# Binding a strand edge and a helix on a thioesterase-like protein

The target is a fluoroacetyl-CoA-specific thioesterase-like domain-containing protein, and the binder is a 92-residue miniprotein.

Target sequence: MSLEIGTKATIDYKVLNKDLAANLQISKDDAFPEVFATARMVALMECSAAKMMLPLLKDGELSVGVEVNIKHLAPTLEGDTAISTATFVGMEGKLFKFEIEVVDSGGVIGNGTHTRAIVSNERLMNGAKKRVEK

Starting binder: SVREQIRKLVEEAAKRYGVDKERLEEALENMTEQYEKLLKRNPSLRLKIDLDAEKLPPDKKGRKRHRIQVEFFLYDEETGIKIRITILFELN

Backbone model:
Amino acid sequence: MSLEIGTKATIDYKVLNKDLAANLQISKDDAFPEVFATARMVALMECSAAKMMLPLLKDGELSVGVEVNIKHLAPTLEGDTAISTATFVGMEGKLFKFEIEVVDSGGVIGNGTHTRAIVSNERLMNGAKKRVEK
Amino acid sequence: SVREQIRKLVEEAAKRYGVDKERLEEALENMTEQYEKLLKRNPSLRLKIDLDAEKLPPDKKGRKRHRIQVEFFLYDEETGIKIRITILFELN
């Protein structure tokens, strides 16, 4: 089974306290606003693309993100719904290419491009271990 | 169950829209398996599935074409989180 160009997946996701930039500190001295974090918007975008790839996965396979190239254009408050729509736009070799737009109740909050690969989970995990053994 | 929901929706789509039952089942099989695994691993999750179809003009060889919309409504009873996932694809 293959994806047809123009295939779409949409996720309606309510922004929670855990999704706010203020709660995504790397160190205690980081200070970020109480709005939907860019990193969480990217996660939502990745998930909408990944849902489209589910029918293509064989046993032991997952999709992984390869490239994310996005703009975060507007802030979203906790409690609003972020709606991410990914569109499949073709292949680059074995990589799946997507265009993704995210909106909230006020309109567009982000957009960009994303590429994903299908991988064997076992081979990926083994490769990660092998990378650091040397 | 996810498989029972899908089976019923495929049968209804075949009757109502003339969708090829076997091709639609095949197209949805990997999703069915993934959602079955998800629900087994996460007993607080609930899943409702809806399916709709639109007849498209036949291809160059006169074969039937449909645009399929599948919606997955996930609800996590522990957290109260609700997610709607909508997938649109063409079935030839």

The site joins two stretches of the target. Met1 to Tyr13 form a loop and a strand, while Lys51 to Asp59 form a helical segment and the loop after it. The binder approaches mainly with its second helix and third strand.

All structures and binding effects here are predicted by computation, not measured. Each variant is made from, and compared with, the best design so far, called the incumbent. Residues belong to the binder unless assigned to the target.

## 1. Positions 30, 83 and 89

With Asn30 to Phe, Ile83 to Met and Phe89 to Ile, predicted binding is reduced. No reliable complex emerges. In the incumbent, Asn30 hydrogen-bonds to the backbone of target Pro55, Ile83 rests against target Ile11, and Phe89 grazes target Glu4. Phenylalanine cannot make that hydrogen bond, though any of the mutations could be responsible.

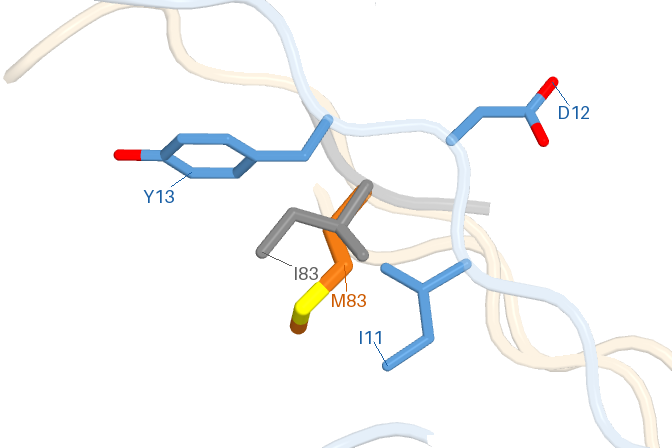
Ile83 to Met, overlaid on the earlier pose near target Ile11, Asp12 and Tyr13, with the old side chain gray, the new one orange and target residues blue. In every panel, a dashed line is a polar contact in that particular model; only those that persist from model to model count as bonds in the text.

## 2. Position 33

Glu33 to His is expected to give a stronger binder. The glutamate, on the second helix, puts a negative charge near target Asp59, whereas histidine hydrogen-bonds to that residue. Exchanging repulsion for attraction plausibly explains the gain. This variant becomes the incumbent.

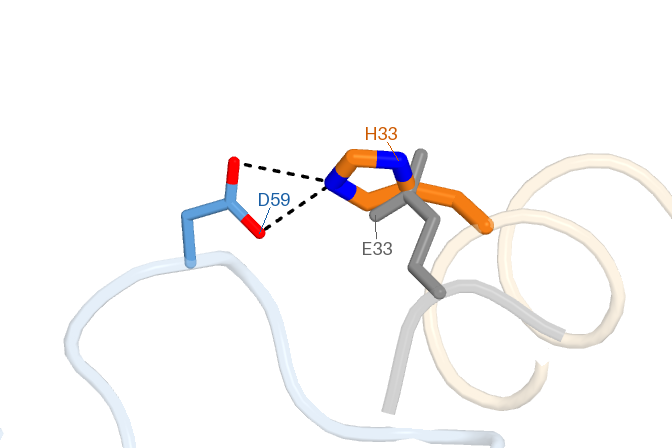
Glu33 to His beside target Asp59.

## 3. Positions 37, 88 and 90

Lys37 to Met, Leu88 to Gln and Glu90 to Asp together lower predicted affinity. Methionine gives up the salt bridge to target Asp59. Leu88 pairs its backbone with target Glu4 and contacts target Thr7, but Gln88 pairs with target Lys8 in a shifted pose. Position 90 stays marginal. Both the lost charge pair and the rearranged strand may contribute.

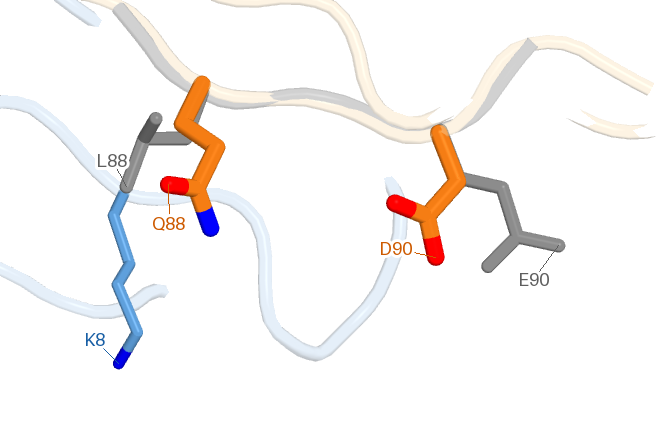
Leu88 to Gln and Glu90 to Asp with target Lys8, the old binder overlaid on the new pose.

## 4. Position 88

Leu88 to Phe leaves predicted binding essentially unchanged. The ring lies against target Glu4, replacing leucine's backbone bonds and its packing on target Thr7. Elsewhere, Gln34 gains contact with target Leu54 and Leu57, while Asn30 and Phe89 lose contacts. Gains and losses seem to cancel, and the incumbent stays.

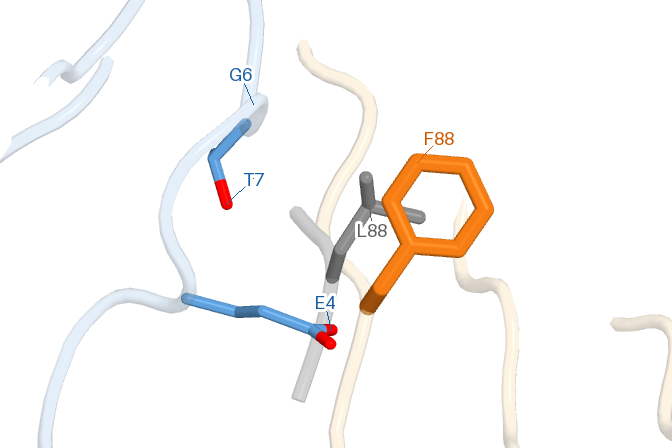
Leu88 to Phe near target Glu4, Gly6 and Thr7.

## 5. Position 81

For Ile81 to Val, predicted affinity is lower. Isoleucine, on the third strand, packs against target Tyr13. Valine, one carbon smaller, loses that contact and only brushes target Leu16, suggesting that the extra reach matters.

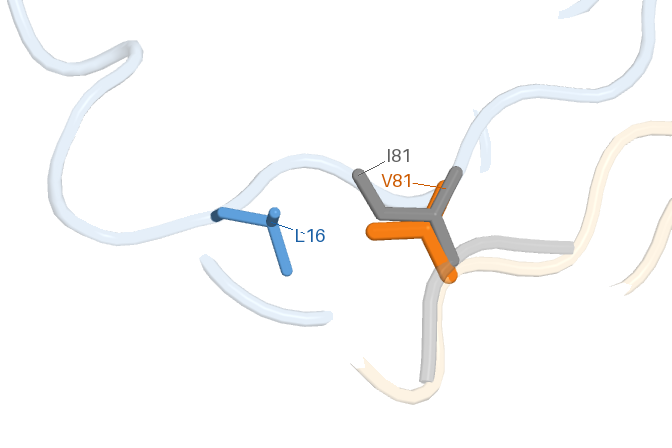
Ile81 to Val near target Leu16, the old binder overlaid on the new pose.

## 6. Positions 83, 85 and 87

The combination of Ile83 to Val, Ile85 to Asp and Ile87 to Met is computed to be strongly unfavorable. It yields no dependable binding geometry. The isoleucines line one face of the third strand, with Ile83 on target Ile11 and Lys51, Ile85 on target Ala9 and Lys51, and Ile87 on target Leu3. Burying aspartate in this row is probably costly, although its effect is not isolated.

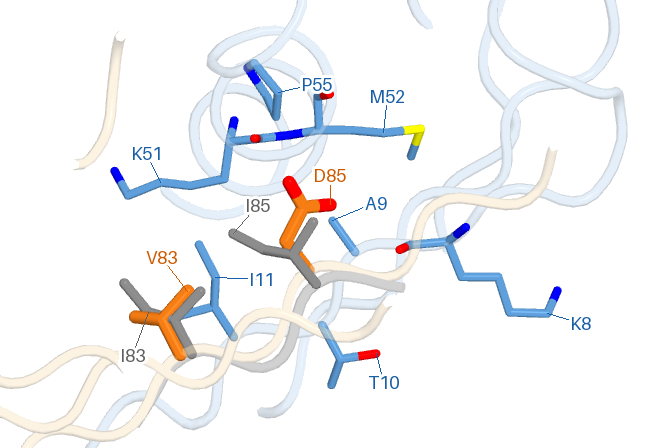
Ile83 to Val and Ile85 to Asp, overlaid on the earlier pose near target Ala9, Ile11 and Lys51.

## 7. Positions 27, 37 and 82

A variant with Ala27 to Val, Lys37 to Val and Lys82 to Asn is expected to be a weaker binder. Position 27 remains at the fringe of target Met1. The salt bridge from position 37 to target Asp59 disappears, as does the backbone pairing of position 82 with target Asp12. Either loss could explain the decline.

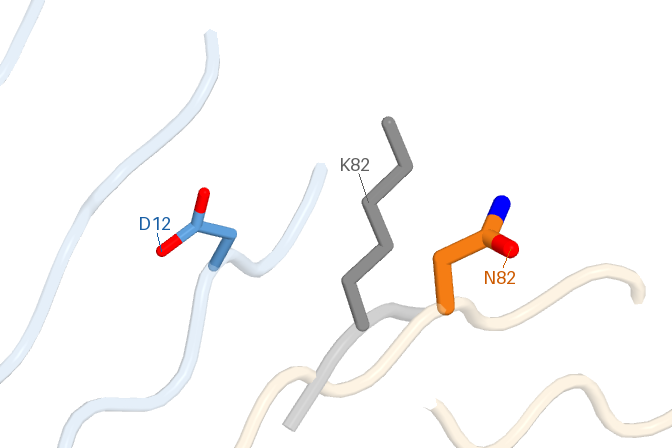
Lys82 to Asn beside target Asp12.

## 8. Positions 33, 83 and 86

Predicted binding is reduced by His33 to Tyr, Ile83 to Leu and Thr86 to Trp. Yet Tyr33 still hydrogen-bonds to target Asp59 and also packs against it, Leu83 keeps target Ile11 and Lys51, and Trp86 keeps its backbone pairing and packing with target Lys8. The contacts do not explain this result.

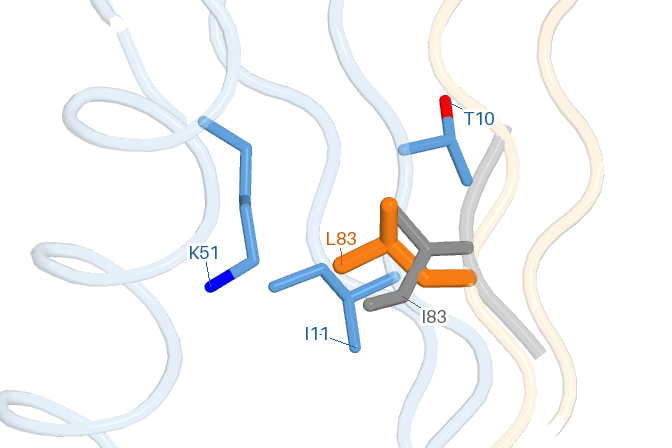
Ile83 to Leu near target Thr10, Ile11 and Lys51.

## 9. Positions 30, 35 and 82

Asn30 to Ala, Tyr35 to Ala and Lys82 to Arg give lower predicted affinity. Ala30 cannot reproduce the hydrogen bonds to the backbone of target Pro55 and Leu57, and Ala35 no longer covers target Leu54 and Pro55. Arg82 preserves the pairing with target Asp12, so the shortened helix side chains are the likelier cause.

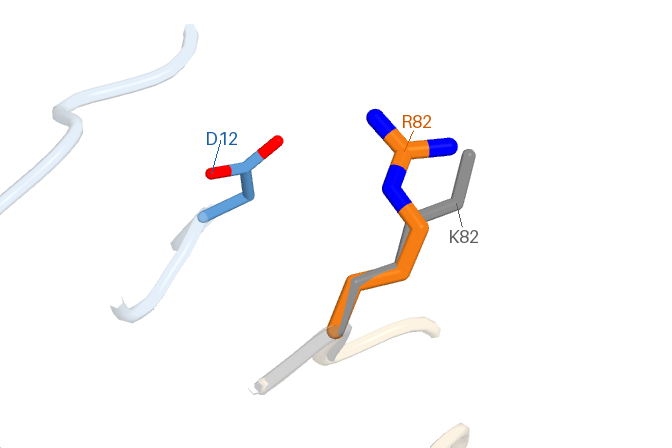
Lys82 to Arg beside target Asp12.

## 10. Positions 67, 85 and 87

Together, Arg67 to Met, Ile85 to Leu and Ile87 to Val are computed to be unfavorable. The second strand loses its salt bridge from Arg67 to target Glu4. Leu85 keeps target Ala9 but exchanges target Lys51 for Met52, and Val87 withdraws from target Leu3. His33 and Tyr35 also lose contacts, so the cost may be spread across the interface.

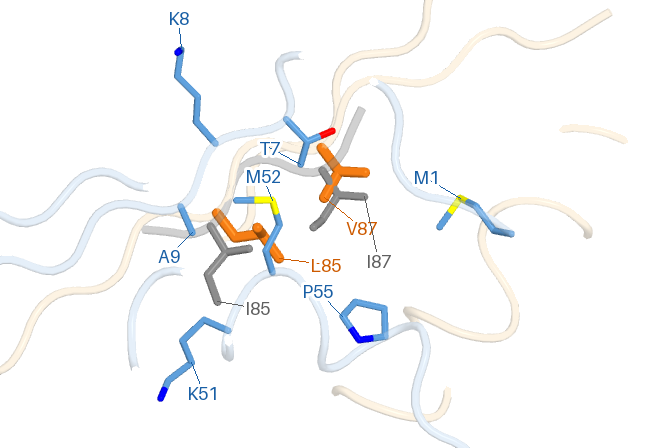
Ile85 to Leu and Ile87 to Val among target Thr7, Ala9, Lys51 and Met52.

## 11. Positions 83 and 89

With Ile83 to Leu and Phe89 to Met, the design is expected to be a weaker binder. Leu83 only skims target Ile11 and Asp12, where isoleucine sits against target Ile11 and Lys51. Target Met1 loses its packing with both position 89 and Met31. Looser nonpolar contact at either place may be responsible.

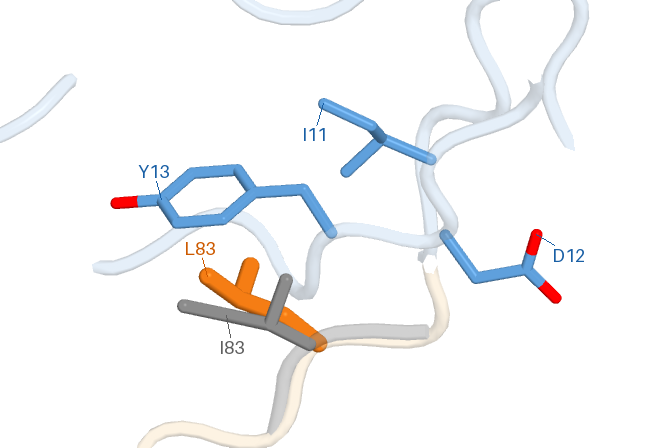
Ile83 to Leu near target Ile11, Asp12 and Tyr13, the old binder overlaid on the new pose.

## 12. Positions 67 and 84

Predicted affinity is far lower after Arg67 to Ala and Arg84 to Ile. The complex cannot be modelled with confidence. Alanine cannot replace the salt bridge to target Glu4, whereas Arg84 binds target Thr10 through backbone atoms that isoleucine also has. This points tentatively to position 67.

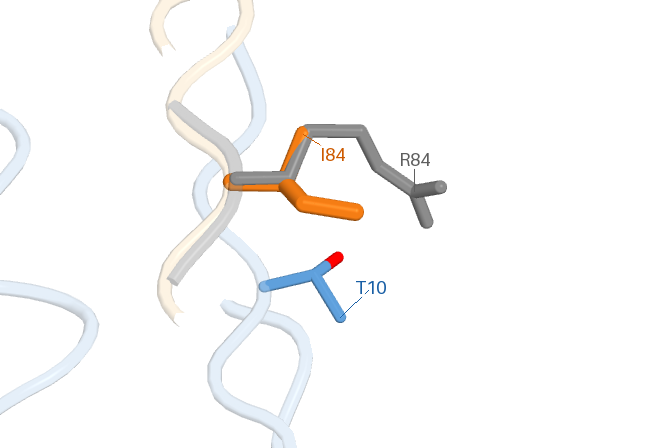
Arg84 to Ile beside target Thr10.

## 13. Positions 27, 37 and 85

Ala27 to Ile, Lys37 to His and Ile85 to Tyr greatly reduce predicted binding. The binder's placement becomes uncertain. Ala27 is peripheral, but Lys37 supplies the salt bridge to target Asp59, and Ile85 fits against target Ala9 and Lys51. A tyrosine ring may crowd that space while the charge pair is weakened.

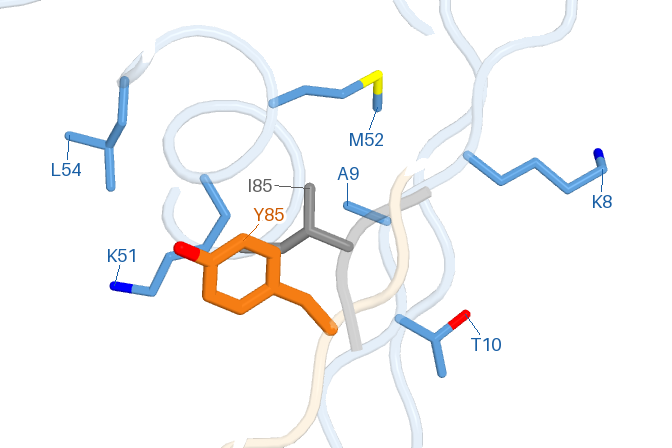
Ile85 to Tyr among target Ala9, Lys51, Met52 and Leu54.

## 14. Positions 84 and 85

Arg84 to Thr and Ile85 to Thr improve predicted binding. Thr84 keeps the backbone pairing with target Thr10. Thr85 still meets target Ala9 but leaves target Lys51, and Tyr35 loses target Pro55. No new contact explains the gain, though threonine's compact, beta-branched shape generally suits strands. Both mutations enter the incumbent.

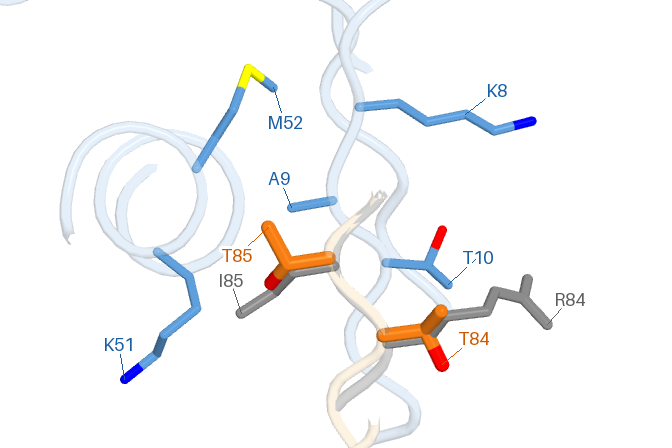
Arg84 to Thr and Ile85 to Thr near target Ala9, Thr10 and Lys51.

## 15. Positions 30 and 86

The pair Asn30 to Gly and Thr86 to Val is expected to make a much weaker binder. Val86 retains the backbone pairing with target Lys8 and adds packing. Gly30, however, forfeits the hydrogen bonds to target Pro55 and Leu57, and Gln34 loses its bond to target Asp59. Glycine also tends to destabilize helices, making it the more probable cause.

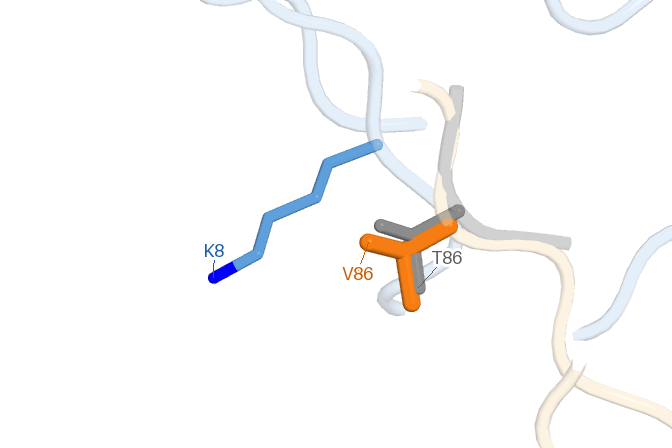
Thr86 to Val beside target Lys8.

## 16. Positions 67 and 81

For Arg67 to Tyr with Ile81 to Ser, predicted affinity is much lower. No trustworthy pose is found. Tyrosine lacks the charge that pairs with target Glu4, and serine offers little surface to target Tyr13. The latter fits the earlier result with valine, but both mutations may matter.

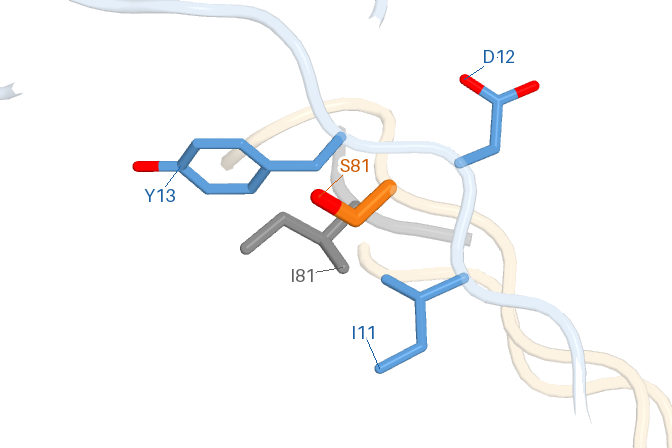
Ile81 to Ser near target Ile11, Asp12 and Tyr13.

## 17. Position 87

Ile87 to Asp is computed to be highly unfavorable. This mutation alone leaves no credible complex. Isoleucine packs against target Leu3 and Pro55, a nonpolar setting where a carboxylate would probably shed water without finding a compensating partner.

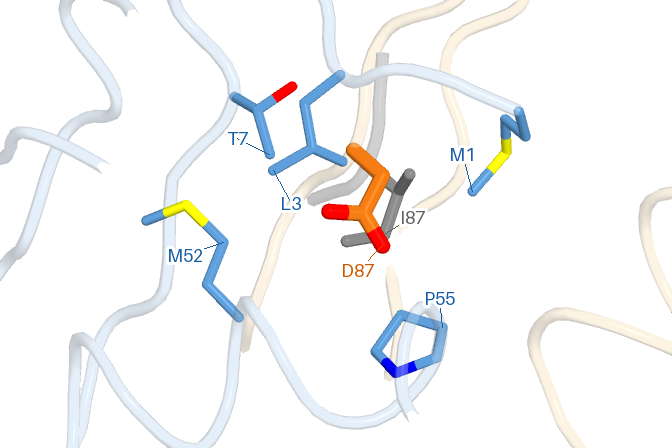
Ile87 to Asp, overlaid on the earlier pose near target Leu3, Met52 and Pro55.

## 18. Position 90

Predicted affinity is higher with Glu90 to Lys. Glutamate, toward the end of the third strand, sits near the like-charged target Glu4. Lysine packs against that residue without a defined salt bridge, so relief of repulsion is a likely explanation. The variant becomes the incumbent.

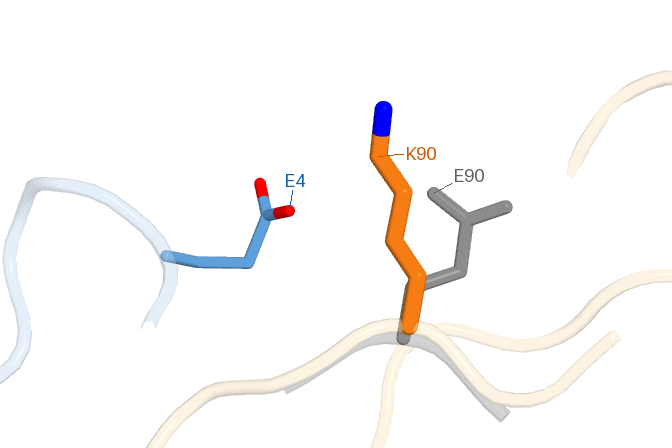
Glu90 to Lys beside target Glu4.

## 19. Positions 74, 82 and 86

With Leu74 to Glu, Lys82 to Arg and Thr86 to Leu, predicted binding is improved. Leu74, on the second strand, has no lasting target contact, whereas Glu74 forms a salt bridge with target Lys51. Arg82 keeps the backbone pairing with target Asp12 but loses packing there, and Leu86 adds packing to its pairing with target Lys8. The salt bridge is an appealing explanation, though it is not tested alone. All three mutations are retained.

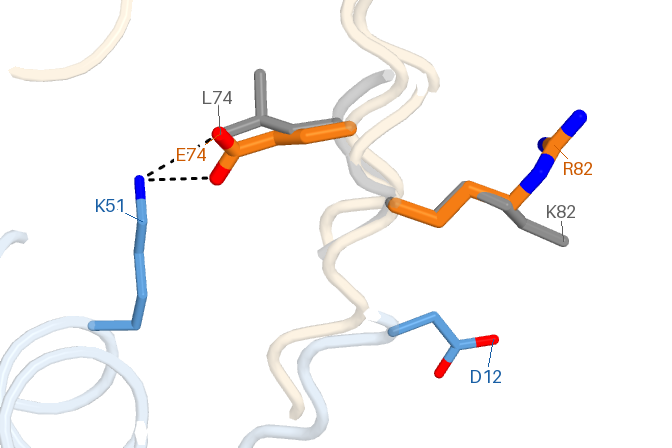
Leu74 to Glu and Lys82 to Arg with target Lys51 and Asp12.

## The resulting design

The best design overall is variant 19, which carries His33, Glu74, Arg82, Thr84, Thr85, Leu86 and Lys90. It is expected to be a much stronger binder than the starting design, and its interface is predicted with confidence.

Final binder: SVREQIRKLVEEAAKRYGVDKERLEEALENMTHQYEKLLKRNPSLRLKIDLDAEKLPPDKKGRKRHRIQVEFFEYDEETGIRITTLILFKLN

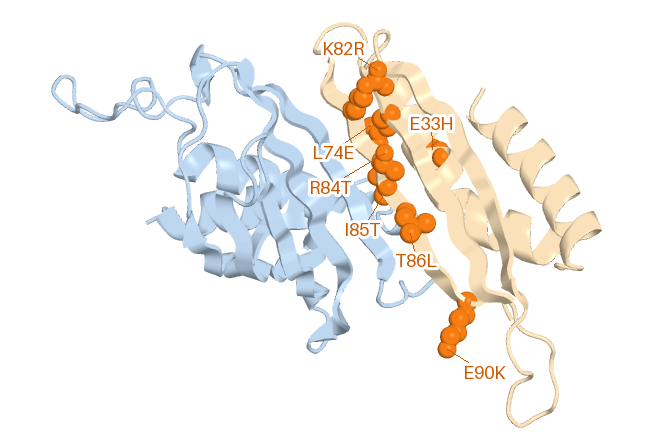
The final complex, with the target pale blue, the binder pale orange and side chains that differ from the start as orange spheres.

## What the target wants

The predictions favor a binder strand running along the target's strand edge, with the backbone at positions 82, 84, 86 and 88 bonded to target Asp12, Thr10, Lys8 and Glu4. The intervening side chains supply packing: Ile81 on target Tyr13, Ile83 on target Ile11 and Lys51, a compact Thr85 on target Ala9, Ile87 on target Met52 and Pro55, and Phe89 on target Met1.

On the helix, they favor polar Asn30 and Gln34 to bond with the target backbone around Pro55 and Leu57, and Met31 and Tyr35 to cover nearby nonpolar surface. Complementary partners complete the interface: His33 and Lys37 for target Asp59, Arg67 and Lys90 for target Glu4, and Glu74 for target Lys51.

Single mutations argue against glutamate at 33 or 90, aspartate at 87 and a shorter side chain at 81. Less certainly, because the evidence comes from combined mutations, the predictions disfavor replacing Asn30, Lys37, Arg67 or Ile83, and placing a charged or bulky residue at 85.